Substitutions in a nanobody against a muconolactone isomerase domain-containing protein

The surface covered by this nanobody consisted mainly of two helical stretches and an adjoining loop on its target, a muconolactone isomerase domain-containing protein. All structures and binding effects described here were predicted by a model, and none is an experimental result.

Target sequence: MKFLVIGHQTKAATEHRSQSNYLESSKEWVQTLKKNAKLESAYSFTDGGGLFIIDAASHEELTSILMSFPLSHLTKFSVQPLADFAATSDIIIEAIGGITDMHDHIFCK

Starting nanobody, numbered sequentially along the chain: QLQLVESGGGLVQAGGSMRLSCAASRNVRYLTMGWHRQAPGKQRELVAKILLTAPDYADSVKGRFTISRDNTKNTVYLQMNSLKVEDTAVYYCAAKDLKIQRDYWGQGTQVTVSS

Each variant was compared with its parent, the best design up to that point, and substitutions were carried forward only where stated.

The first variant carried K99->H in CDR3, where lysine lay against target P70 and hydrogen-bonded to Y22, M67 and S72. Computed binding was essentially unchanged. Histidine kept those contacts, added a hydrogen bond to the target F69 backbone and touched H73, without evident benefit.

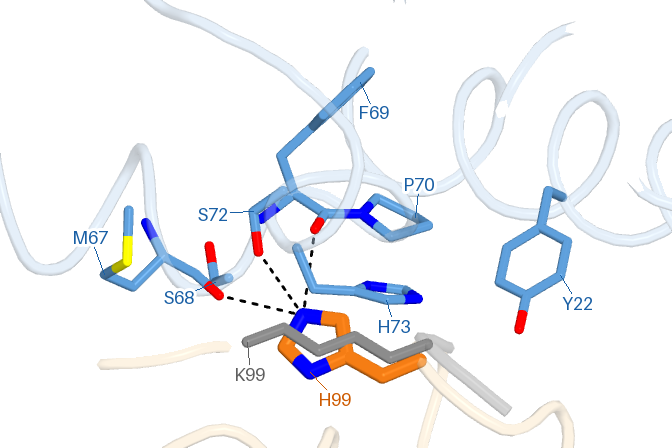
K99->H near target Y22, M67, F69, P70, S72 and H73, with the old side chain gray, the new one orange and target residues blue. In every panel, a dashed line is a polar contact in that particular model; some don't hold up in repeat predictions, and the text doesn't count them.

L98->N + K99->S replaced the same lysine and its neighbor, a leucine resting on target S25 and P70. The pair matched the parent in silico. N98 gained a hydrogen bond to target S25, while S99 kept only its backbone bond to target Y22, and binder K96 lost its salt bridge to target E28. Gains and losses may have cancelled.

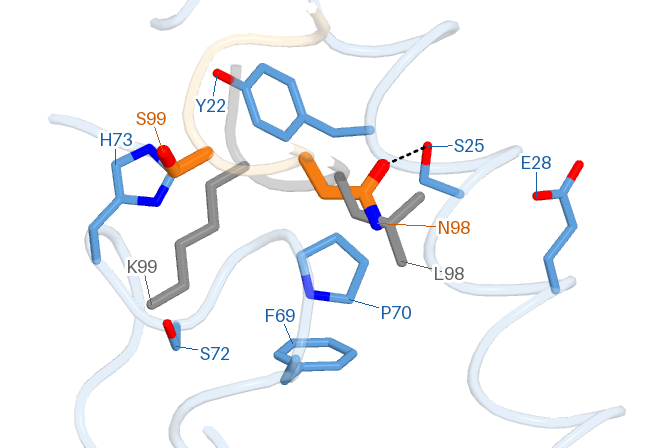
L98->N + K99->S beside target Y22, S25, E28 and P70.

Y30->F + K99->H combined the histidine with a change in CDR1, where tyrosine lay against target S64, M67 and S68. This variant outperformed the parent in silico and replaced it. F30 touched the same residues, although binder K96 lost its salt bridge and binder L98 left target S25. Since histidine alone had been neutral, removing the tyrosine hydroxyl probably helped, perhaps by sparing a polar group the cost of leaving water.

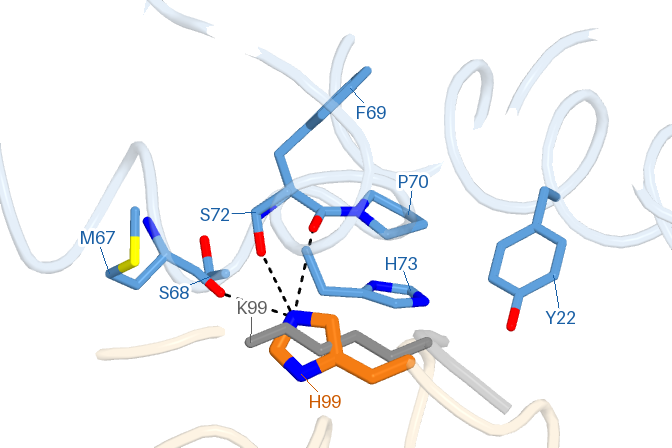
K99->H among target Y22, M67, F69, P70 and S72.

F30->E + Q101->Y altered that phenylalanine and a CDR3 glutamine that touched target N21 and Y22 and hydrogen-bonded to S25. Computed binding fell sharply. The nanobody could not be placed reliably, so its contacts were unknown. A charge beside target M67 or a bulky ring at binder position 101 could have been responsible.

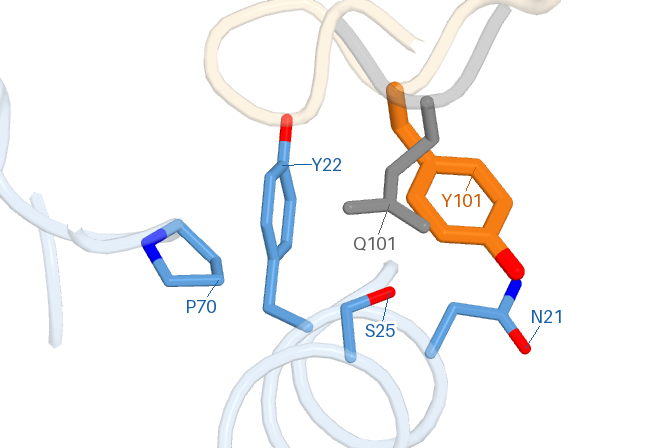
Q101->Y with target N21, Y22 and S25.

H99->Q exchanged the histidine that rested on target P70 and bonded to Y22, M67, F69 and S72. It was predicted to impair binding. Glutamine touched target H73 but lost F69 and P70. Both lysine and histidine had reached P70, suggesting that this packing mattered.

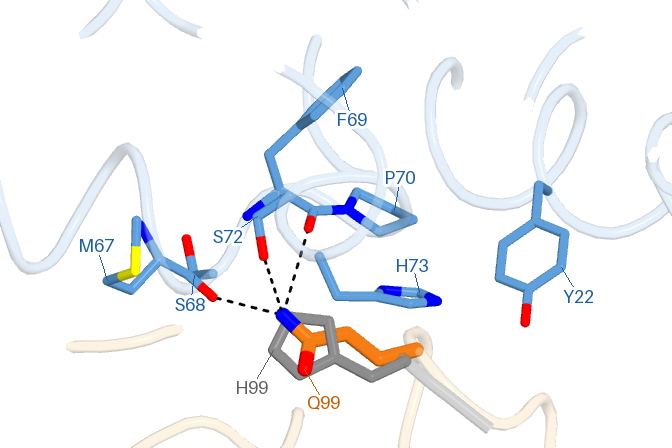
H99->Q beside target M67, F69, P70, S72 and H73.

Q101->G removed the side chain that met target N21, Y22 and S25. The variant underperformed in silico. Glycine made no lasting contact, and the return of the salt bridge between binder K96 and target E28 apparently could not compensate.

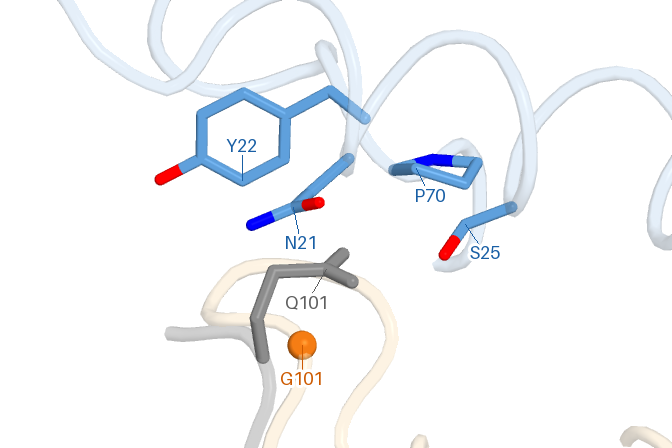
Q101->G near target N21, Y22 and S25.

D56->M + H99->M replaced a CDR2 aspartate, salt-bridged to target K35, and the histidine against target P70. A large drop in computed binding followed. No dependable complex emerged, leaving no contacts to explain the drop or to assign it to either methionine.

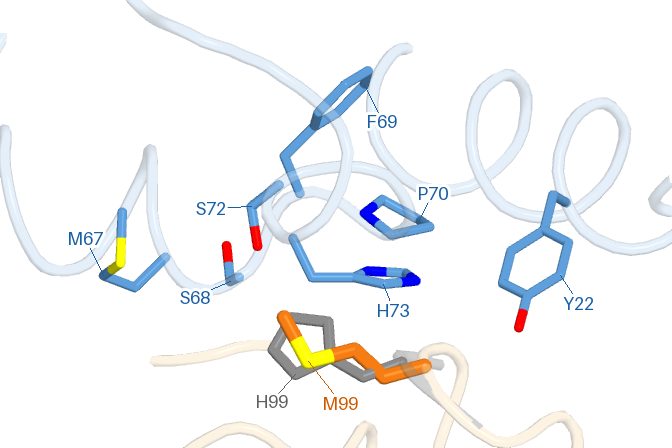
H99->M with target Y22, M67, F69, P70 and S72.

Q101->N shortened by one carbon the side chain touching target N21, Y22 and S25. Computed binding went down. Asparagine retained only target N21, which suggested that the amide needed glutamine's length to reach S25.

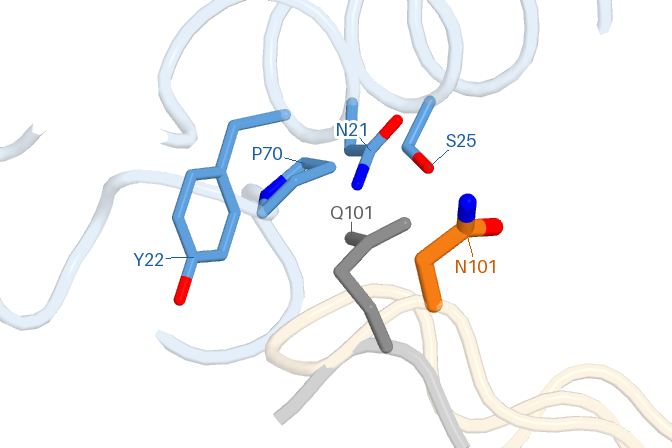
Q101->N alongside target N21, Y22 and S25.

L98->N was then made alone, at a leucine that in this parent touched only target P70. It was predicted to improve binding and was carried forward. Asparagine kept that contact and hydrogen-bonded to target S25. Binder K96 also bonded to that serine, and the binder H99 backbone to target H73. A small amide probably suited the serine hydroxyl better than leucine did, a benefit that K99->S may earlier have masked.

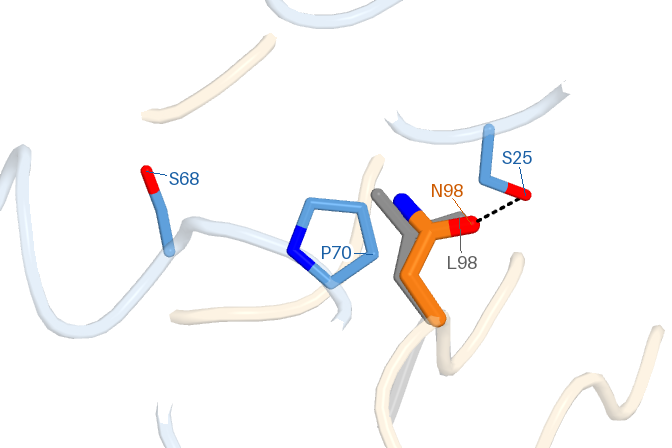
L98->N near target S25, S68 and P70.

Q101->G was repeated in the new parent, where glutamine still engaged target N21, Y22 and S25. This time computed binding went down steeply. Glycine again had no stable partner, and the new hydrogen bonds from binder K96, N98 and H99 disappeared. Q101 may have held CDR3 in the shape those bonds required, which flexible glycine would do poorly.

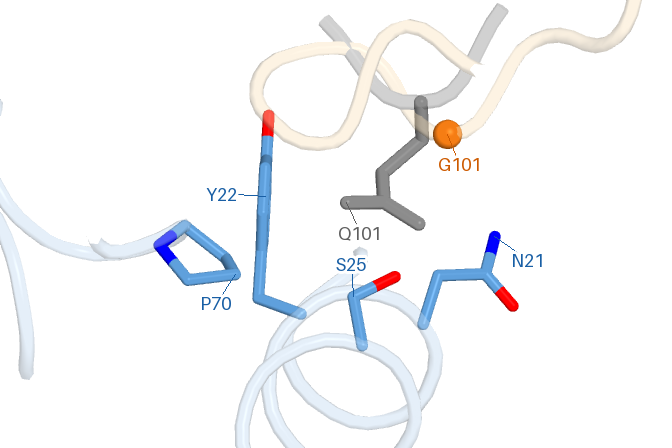
Q101->G with target N21, Y22, S25 and P70.

D56->L put a hydrocarbon side chain in place of the aspartate paired with target K35. The variant was level with the parent in silico. Leucine settled against target Q31 and T32, while binder K62 came near the like charge of target K35. The new packing may have offset the lost salt bridge, or the bridge may have contributed little.

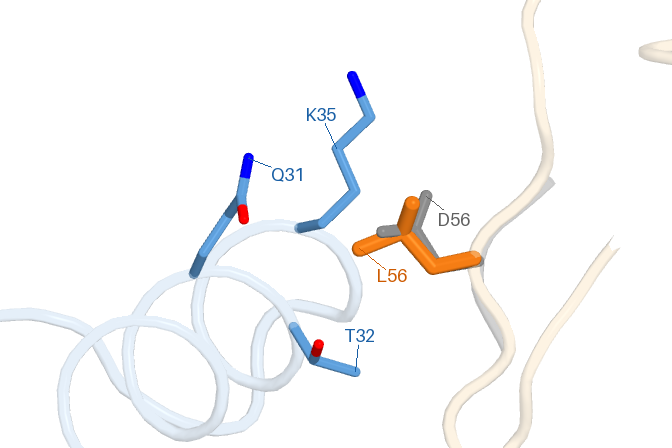
D56->L beside target Q31, T32 and K35.

P55->T changed a CDR2 proline whose backbone hydrogen-bonded to target N36. Predicted binding hardly moved. The bond survived, presumably because it needed no particular side chain. Elsewhere, binder K49 gained a hydrogen bond to target T32, while binder L51 lost contact with target T32 and L33.

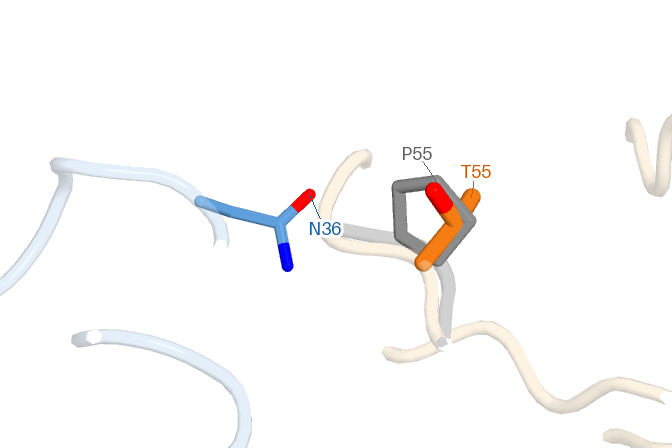
P55->T next to target N36.

F30->M swapped the ring lying on target S64, M67 and S68 for a flexible chain. Computed binding stayed about the same. Methionine covered the same residues, so nonpolar bulk seemed to matter more here than aromaticity.

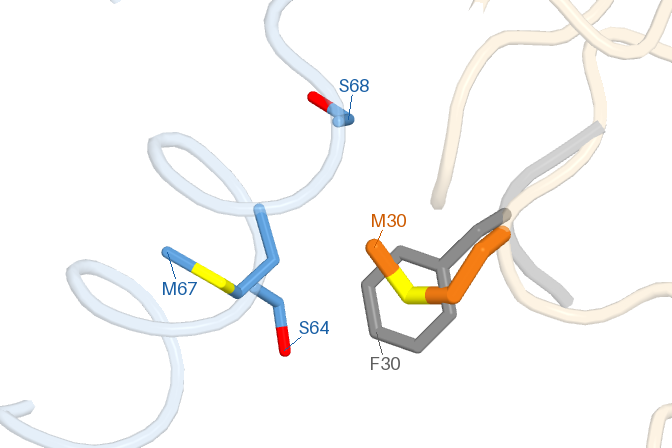
F30->M against target S64, M67 and S68.

A54->F enlarged a CDR2 alanine that touched only target N36. Computed binding went up, and the variant became the parent. The ring kept that contact and reached target L33, K38 and I65. It probably covered a partly hydrophobic patch spanning both helical stretches, beyond the reach of a methyl group.

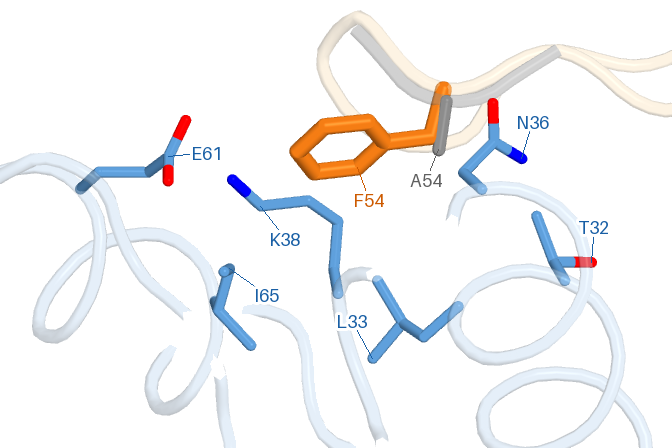
A54->F among target L33, N36, K38 and I65.

F54->Y + N98->L added a hydroxyl to the ring on that patch and restored leucine where asparagine bonded to target S25. Together they underperformed the parent in silico. Y54 kept the packing and gained a hydrogen bond to target E61, but the bonds that had arrived with N98 were lost. Reversing that earlier gain could explain the decline, so tyrosine's own effect remained uncertain.

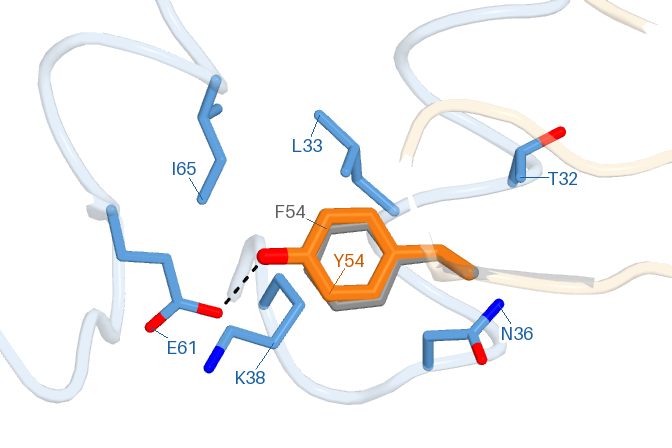
F54->Y with target L33, N36, K38, E61 and I65.

L51->I shifted the branch point of a CDR2 side chain touching target W29, T32 and L33. No appreciable change in binding was predicted. Isoleucine kept target W29 and T32 but lost L33, a contact that may have been dispensable with binder F54 nearby.

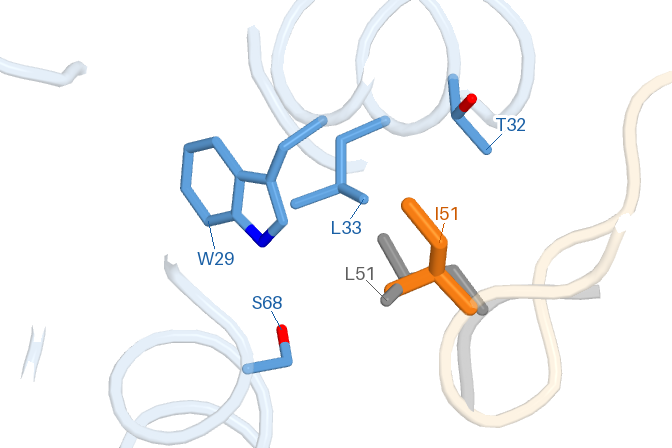
L51->I near target W29, T32 and L33.

The best design overall carried Y30->F + A54->F + L98->N + K99->H and outperformed the starting nanobody in silico by a wide margin, with a confidently modelled interface.

Final sequence: QLQLVESGGGLVQAGGSMRLSCAASRNVRFLTMGWHRQAPGKQRELVAKILLTFPDYADSVKGRFTISRDNTKNTVYLQMNSLKVEDTAVYYCAAKDNHIQRDYWGQGTQVTVSS

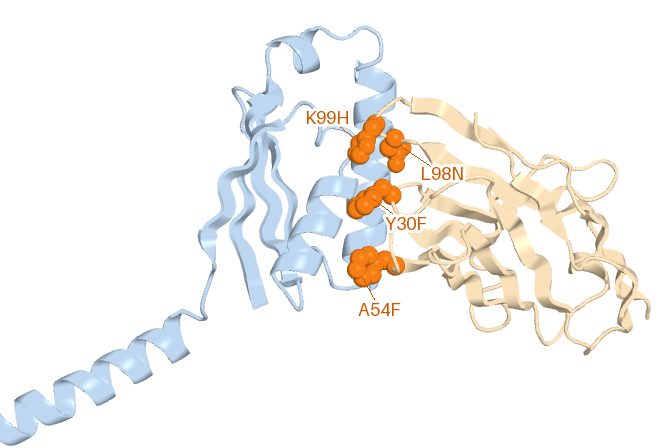
The whole final complex, with the target pale blue, the binder pale orange and the side chains that differ from the start as orange spheres.

Against this target, the predictions favored nonpolar packing from CDR1 and CDR2 together with hydrogen bonding from CDR3. Binder position 30 suited phenylalanine or methionine against target S64, M67 and S68, and binder position 54 suited phenylalanine reaching target L33 and I65. In CDR3, they favored asparagine at 98 for target S25, histidine at 99 against target P70 (lysine did as well in the starting design), and glutamine at 101 spanning target N21, Y22 and S25.

Binder positions 51, 55 and 56 each tolerated a replacement without predicted gain. The predictions argued against shortening binder Q101, placing glutamine at 99 or returning to leucine at 98. They strongly disfavored F30->E + Q101->Y and D56->M + H99->M, although those substitutions were assessed only as pairs.